# Side-chain replacements in a minibinder against YqfC

The target is sporulation protein YqfC from Coprobacter fastidiosus.

Target sequence: MKNLYVDDFSHTVQISKLSIGLNVSEAGVIKEIEPNQFVRVKSIEGNSVIKLENTVGDGILLSEGETEYFFIDRHIELVSGSVNIMY

Starting binder sequence: SERIELLLIIIFAILARLSRFFGSDFVRELAAAVAAGDDAAMIRVVRRHIRRIRRRLRESDSEEERHEYQRLDSNLQSLLALLKARQAEEEDSS

All structures are models, and every effect on binding is predicted from them rather than measured.

## Ile14 to Leu, Asn75 to Lys, Ala81 to Ile and Leu82 to Ile

The first step replaces binder Ile14 in helix 1 and Asn75, Ala81 and Leu82 in helix 4. Ile14 and Leu82 rest against target Phe38, Ala81 meets target Phe71, and Asn75 grazes target Glu68. The predicted binding verdict is strongly unfavorable, so the starting design remains the parent sequence. The variant has no reliable placement, and the responsible replacement cannot be identified.

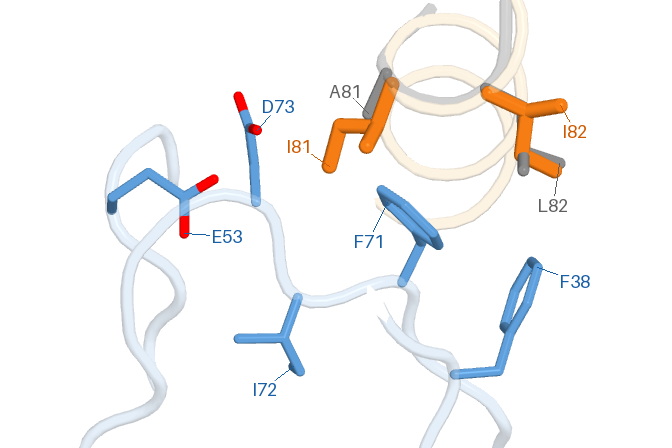
Ala81 to Ile and Leu82 to Ile are overlaid on the earlier pose near target Phe38 and Phe71, with old side chains gray, new ones orange and target residues blue. Throughout, dashed lines are the polar contacts of just the one model drawn; a bond that most other predictions lack is treated as absent in the text.

## Arg17 to Tyr

Binder Arg17, in helix 1, forms a salt bridge with target Glu68. In the prediction, the tyrosine mutant looks like a large setback and is dropped. It finds no dependable pose. Tyrosine carries no positive charge, which suggests that the lost ion pair helps to position the binder.

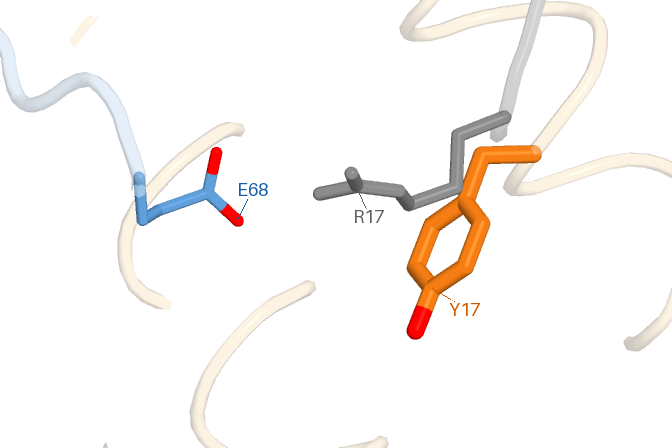
Arg17 to Tyr is overlaid on the earlier pose beside target Glu68.

## Leu7 to Arg, Ile10 to Pro, Arg17 to Phe and Gln70 to Val

In binder helix 1, Leu7 touches target Phe38, Ile10 touches Phe38 and Tyr69, and Arg17 pairs with Glu68. Gln70, in helix 4, lies against target Gly59 and hydrogen-bonds to the Val56 backbone. The set is predicted to be sharply affinity-reducing and is discarded. No trustworthy pose emerges. A proline within a helix, a charge at a hydrophobic contact and the missing salt bridge are all plausible causes.

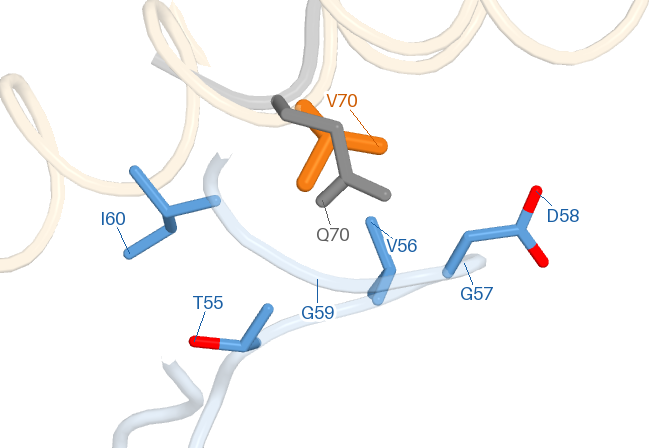
Gln70 to Val is shown with target residues Thr55 to Ile60.

## Gln70 to Ala

This step replaces only binder Gln70, with its hydrogen bond to the target's Val56 backbone and its contact with Gly59. The computed verdict is strongly favorable, and the variant becomes the parent sequence. Ala70 fits against target Gly59 and Ile60. Binder Leu57 gains target Val56 and binder His67 gains Val49 and Asp58, although binder Ile14 loses its packing with Phe38. A methyl group probably lets helix 4 settle against this loop, outweighing the lost hydrogen bond.

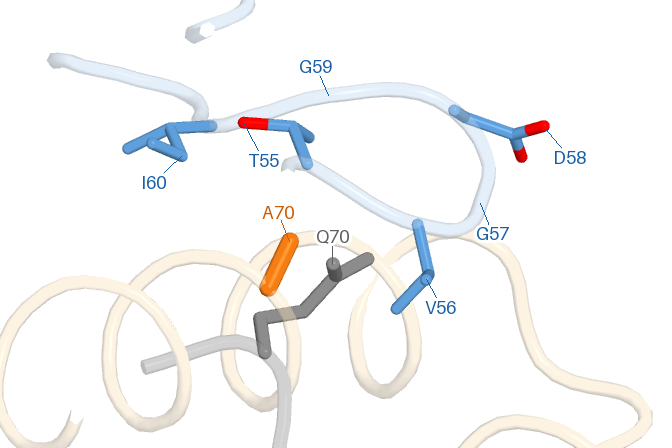
Gln70 to Ala is shown beside target Val56, Gly59 and Ile60.

## Leu57 to Trp, His67 to Met, Arg71 to His and Gln77 to Ser

Binder Leu57, in helix 3, contacts target Val56. In helix 4, His67 touches target Val49, Asp58 and Leu61 and hydrogen-bonds to the Gly59 backbone. Binder Arg71 lies against target Ile60 and Glu68 and pairs with Glu66, while Gln77 meets target Asn54. As modelled, this mutant looks much weaker and is not kept.

Trp57 adds a contact with target Gly57, but Met67 loses the hydrogen bond, His71 loses the salt bridge, and Ser77 has no stable partner. Binder Arg66 also parts from target Asp58. The combined loss of polar interactions probably explains the decline.

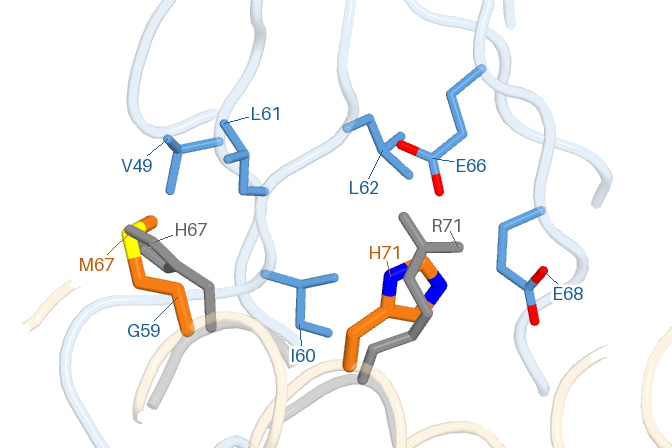
Arg71 to His and His67 to Met are shown near target Val49, Leu61, Glu66 and Glu68.

## Arg17 to Thr, Leu57 to Phe, Asp73 to Met and Leu82 to Tyr

Binder Arg17 pairs with target Glu68, and Leu57 meets Val56. In helix 4, binder Asp73 brushes target Asn54 and Val56, while Leu82 contacts Phe9 and Phe38. The combination is predicted to reduce affinity severely, and the parent sequence stands. The pose is uncertain, as in the earlier variants lacking Arg17, though the other replacements may contribute.

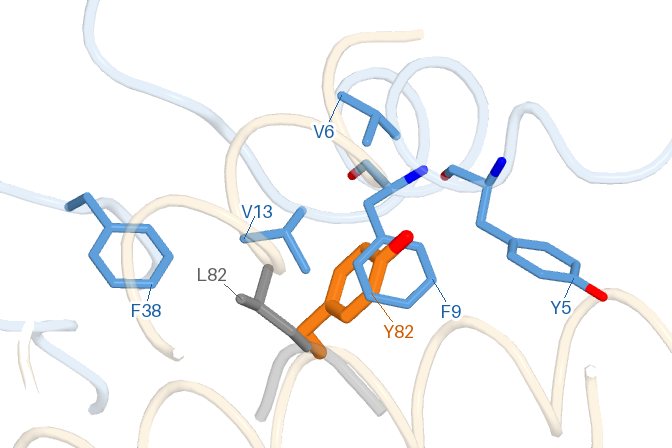
Leu82 to Tyr is overlaid on the earlier pose near target Phe9 and Phe38.

## Leu6 to Gln

Binder Leu6, early in helix 1, rests on target Lys17. The predicted verdict on glutamine is unfavorable, and leucine stays. The binder shifts, bringing Gln6 to target Phe38 and neighboring binder residues to Phe9 and Val13. Binder His67 loses target Val49, and Ala70 loses Ile60. A nonpolar side chain here may help maintain the alignment of the whole interface.

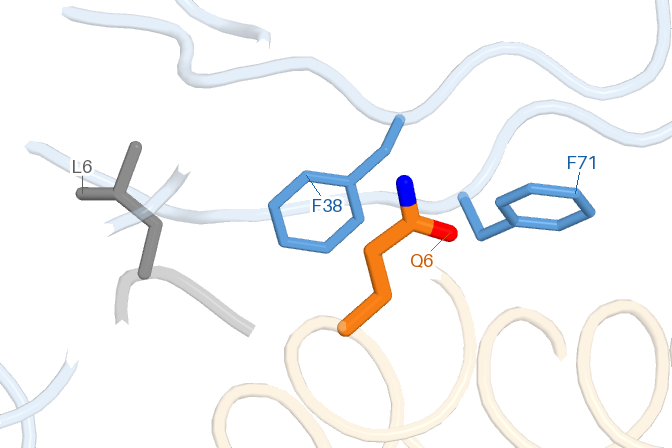
Leu6 to Gln is shown near target Phe38 and Phe71, with the old binder overlaid on the new pose.

## Leu7 to Phe, Arg54 to Trp, Leu57 to Trp and Ser74 to Met

Binder Leu7 contacts target Val6, Phe9 and Ile15. In helix 3, Arg54 hydrogen-bonds to the target's Asn54 backbone and, like Leu57, touches Val56. Binder Ser74, in helix 4, faces target Phe70. The mutant looks like a step backward in the prediction and is set aside.

Met74 reaches target Leu52 and Ile60, and Trp57 reaches Gly57. However, Phe7 loses Val6, Trp54 loses the hydrogen bond, and binder Gln77 leaves target Asn54. The added bulk may hold the helices away from the target.

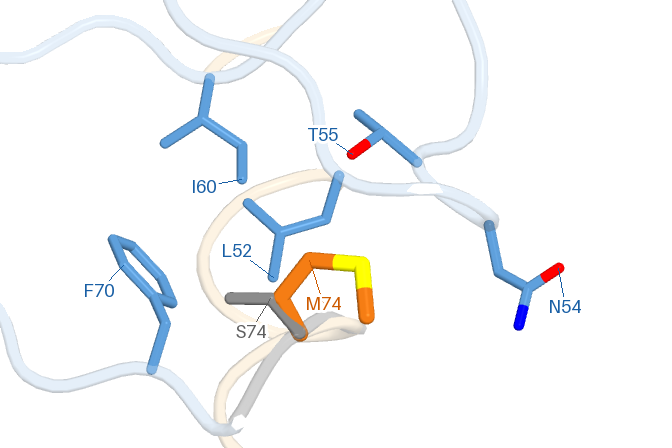
Ser74 to Met is shown among target Leu52, Ile60 and Phe70.

## Leu7 to Gln, Arg54 to Lys, Leu57 to Phe and Arg71 to Lys

Binder Leu7 occupies the target's Val6, Phe9 and Ile15 patch, Arg54 and Leu57 engage the Asn54 to Val56 loop, and Arg71 pairs with Glu66. These replacements are computed to be strongly affinity-reducing and are not carried forward. Lys71 preserves the salt bridge and Phe57 adds target Gly57, but Gln7 retains only Ile15 and Lys54 loses the backbone hydrogen bond. Placing a polar amide on the hydrophobic patch is one likely cost.

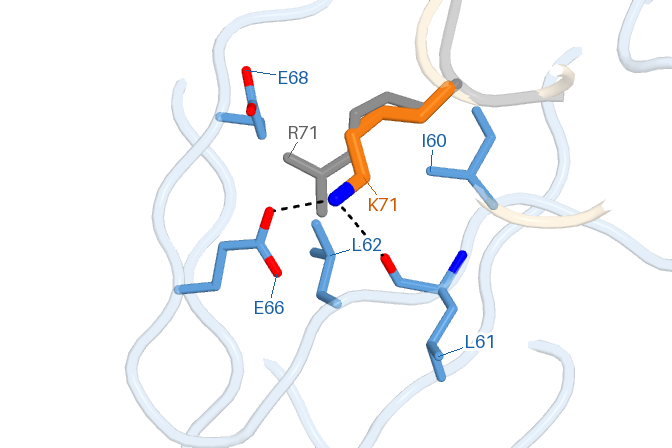
Arg71 to Lys is shown with target Leu61, Glu66 and Glu68.

## Ala70 to Leu

Binder Ala70 sits against target Gly59 and Ile60. For leucine, the modelled binding verdict is unfavorable, so alanine is retained. Leu70 contacts target Val56 instead, while binder Leu57 loses Val56, Arg66 loses Asp58 and His67 loses Val49. Taken with the glutamine result, this suggests that small size matters more here than hydrophobicity.

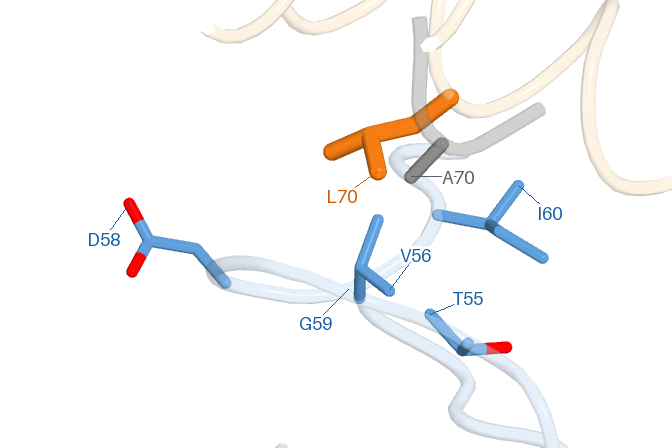
Ala70 to Leu is shown beside target Val56, Gly59 and Ile60.

## Leu8 to Phe, Ile9 to Leu, Arg86 to Gln and Glu90 to Lys

In binder helix 1, Leu8 touches target Val6 and Ile9 skims Tyr69. Late in helix 4, Arg86 lies on target Tyr5 and Phe9, while Glu90 has no regular partner. The prediction makes this mutant look like a wash, and the parent sequence is unchanged. Gln86 keeps Phe9, and the other new residues make no lasting contact. These positions appear peripheral, although opposing effects could cancel.

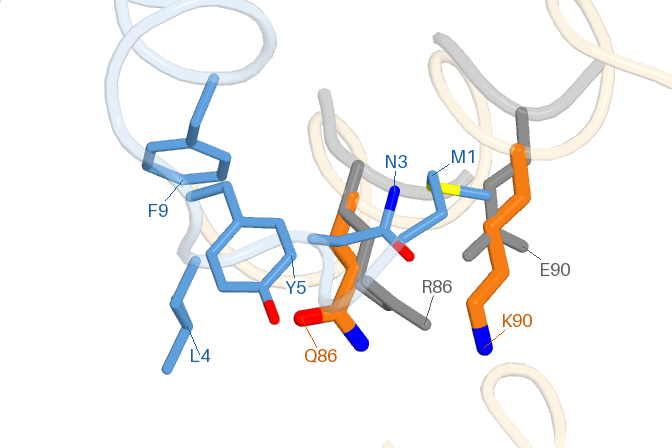
Arg86 to Gln and Glu90 to Lys are shown near target Leu4, Tyr5 and Phe9.

## Arg17 to Met

This step exchanges binder Arg17, the partner of target Glu68, for a similarly flexible side chain. The replacement is predicted to reduce affinity greatly and is rejected. Met17 hardly reaches Glu68, and binder Glu89 comes close to the like-charged target Asp8. Since neither methionine nor tyrosine substitutes for arginine, the positive charge is probably what matters.

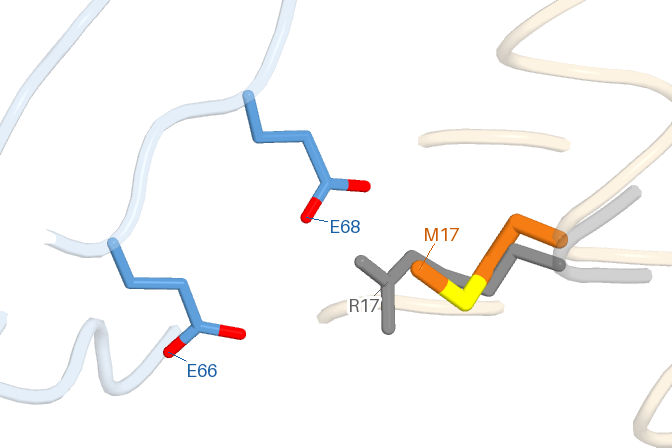
Arg17 to Met is shown near target Glu66 and Glu68.

## Leu7 to Phe, Ala70 to Pro, Ala81 to Trp and Leu83 to Tyr

Binder Leu7 contacts target Val6, Phe9 and Ile15. Along helix 4, Ala70 meets target Gly59 and Ile60, Ala81 meets Phe71, and Leu83 grazes Phe9. The computed verdict is unfavorable, and none is adopted. Phe7 and Trp81 keep the same partners, Tyr83 makes no steady contact, and Pro70 trades Ile60 for Val56. Binder His67 loses target Val49 and Asp58, so proline may be distorting this stretch of helix, though its effect is not isolated.

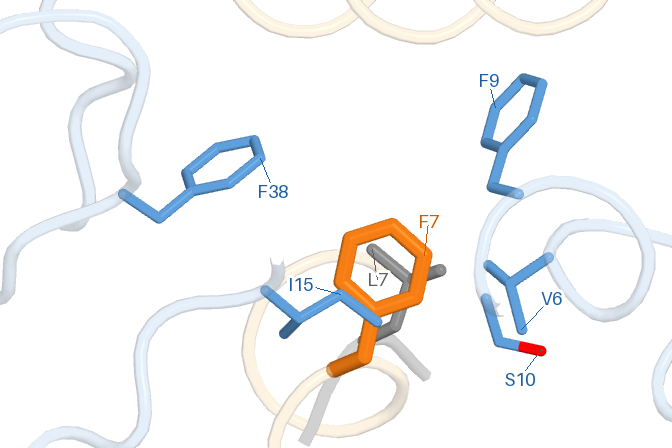
Leu7 to Phe is shown with target Val6, Phe9, Ile15 and Phe38.

## Ile14 to Thr

In the parent sequence, binder Ile14 only brushes target Phe38. The threonine mutant looks like a loss in predicted binding, so isoleucine remains. The pose moves, leaving Thr14 in faint contact with target Glu68, and binder Leu82 and Arg86 both lose Phe9. Even a lightly engaged hydrophobic residue may therefore help to orient the helices.

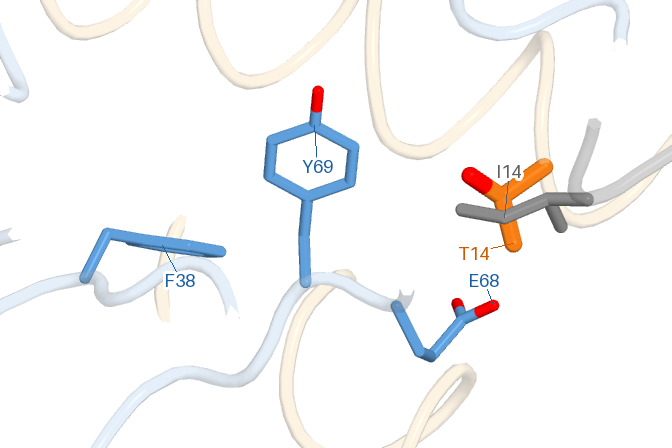
Ile14 to Thr is shown near target Phe38, Glu68 and Tyr69.

## Arg54 to Val

Binder Arg54 hydrogen-bonds to the target's Asn54 backbone and lies against Val56. Valine is predicted to be about affinity-neutral, and the parent sequence is kept. Val54 has no persistent target contact, and the salt bridge from binder Arg66 to target Asp58 disappears. These interactions seem dispensable, so losing the Arg54 hydrogen bond probably does not explain the earlier declines by itself.

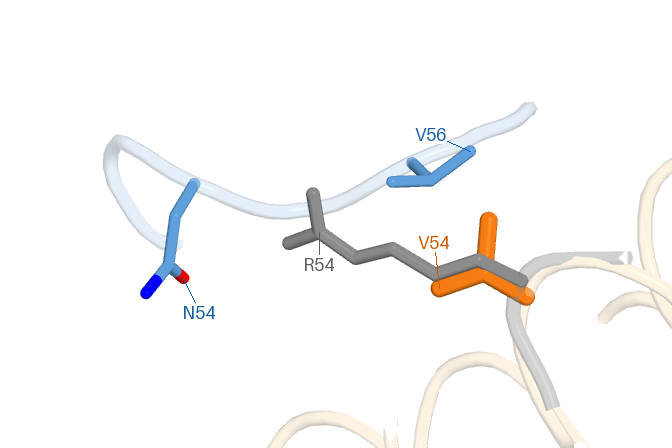
Arg54 to Val is shown with target Asn54 and Val56.

## Asn75 to Leu, Ala81 to Lys, Leu83 to Phe and Ala85 to Leu

All four positions lie in binder helix 4. Asn75 hydrogen-bonds to target Glu68, Ala81 touches Phe71, Leu83 skims Phe9, and Ala85 contacts Thr12 and Val13. The predicted verdict is favorable, and all four enter the parent sequence.

Leu75 now lies against target Phe70, and Lys81 keeps Phe71 while forming a salt bridge with target Asp73. Leu85 retains both partners, and Phe83 remains marginal. Binder Ile14 regains target Phe38, although Arg54 loses its contacts and Ala70 loses Ile60. The new hydrophobic contact and ion pair are plausible sources of the gain, but neither is tested alone.

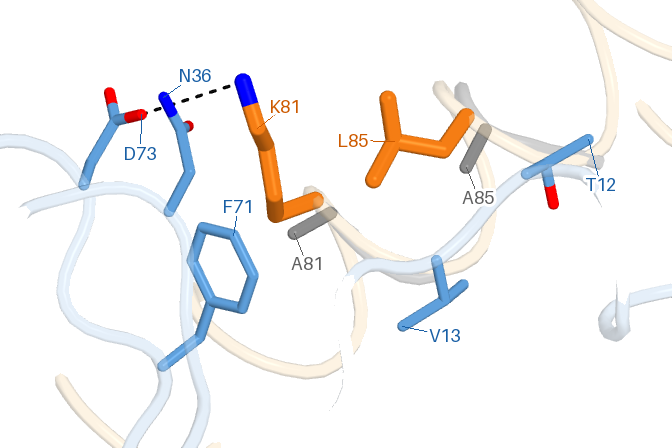
Ala85 to Leu and Ala81 to Lys are shown near target Thr12, Val13, Phe71 and Asp73.

## Ser74 to Gly

Binder Ser74 now rests against target Ile60 and Phe70. In the model, the glycine mutant looks like an improvement and becomes the parent sequence. Gly74 makes only slight contact with target Leu52 and Phe70. Binder Ala70 recovers target Ile60, and both Arg54 and Gln77 gain hydrogen bonds to target Asn54, while a few contacts elsewhere lapse. Glycine usually destabilizes helices, but here it may allow a closer approach, consistent with the poorer result for the Met74-containing variant.

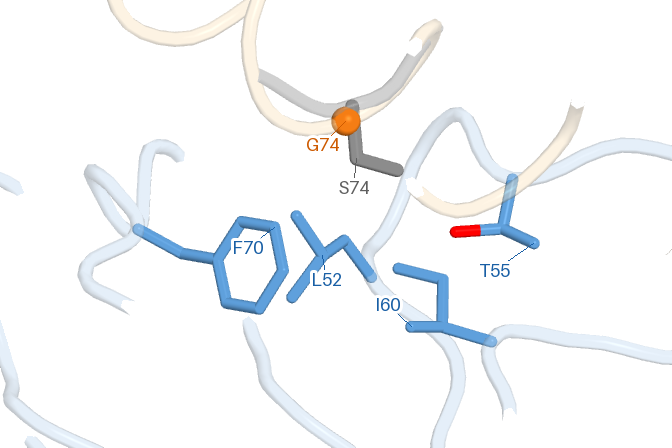
Ser74 to Gly is shown among target Leu52, Ile60 and Phe70.

## The resulting design

The best design combines Gln70 to Ala, Ser74 to Gly, Asn75 to Leu, Ala81 to Lys, Leu83 to Phe and Ala85 to Leu, all in helix 4. Its interface is modelled with confidence, and it is predicted to bind far better than the starting design.

Final binder sequence: SERIELLLIIIFAILARLSRFFGSDFVRELAAAVAAGDDAAMIRVVRRHIRRIRRRLRESDSEEERHEYARLDGLLQSLLKLFKLRQAEEEDSS

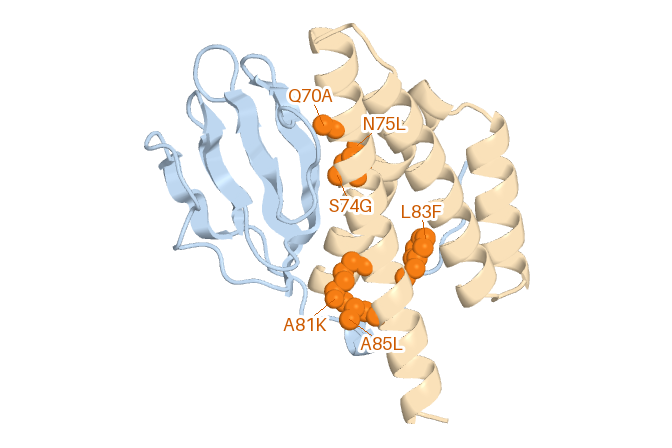
The final complex shows the target in pale blue and the binder in pale orange, with side chains that differ from the start as orange spheres.

## What the target asks of a binder

The predictions favor an interface carried by binder helices 1 and 4. Nonpolar residues at binder positions 6, 7, 10, 14 and 82 cover a target surface that includes Val6, Phe9, Ile15, Leu18, Phe38 and Tyr69. Positive charges at binder positions 17 and 71 meet target Glu68 and Glu66, with the clearest evidence supporting Arg17, while His67 holds the target's Gly59 backbone.

Where helix 4 crosses target Gly59, Ile60 and Phe70, the models prefer minimal side chains: alanine at position 70 and glycine at 74. Binder Leu75, Lys81, Phe83 and Leu85 are favored as a group, with Lys81 matching target Asp73. Position 54 appears tolerant, as do positions 8, 9, 86 and 90 when changed together.

The predictions argue against removing the charge at binder position 17, placing polar residues at 6 or 14, and enlarging position 70. They also caution, from combined replacements only, against bulk at 74, polarity at 7 and proline within either contact helix.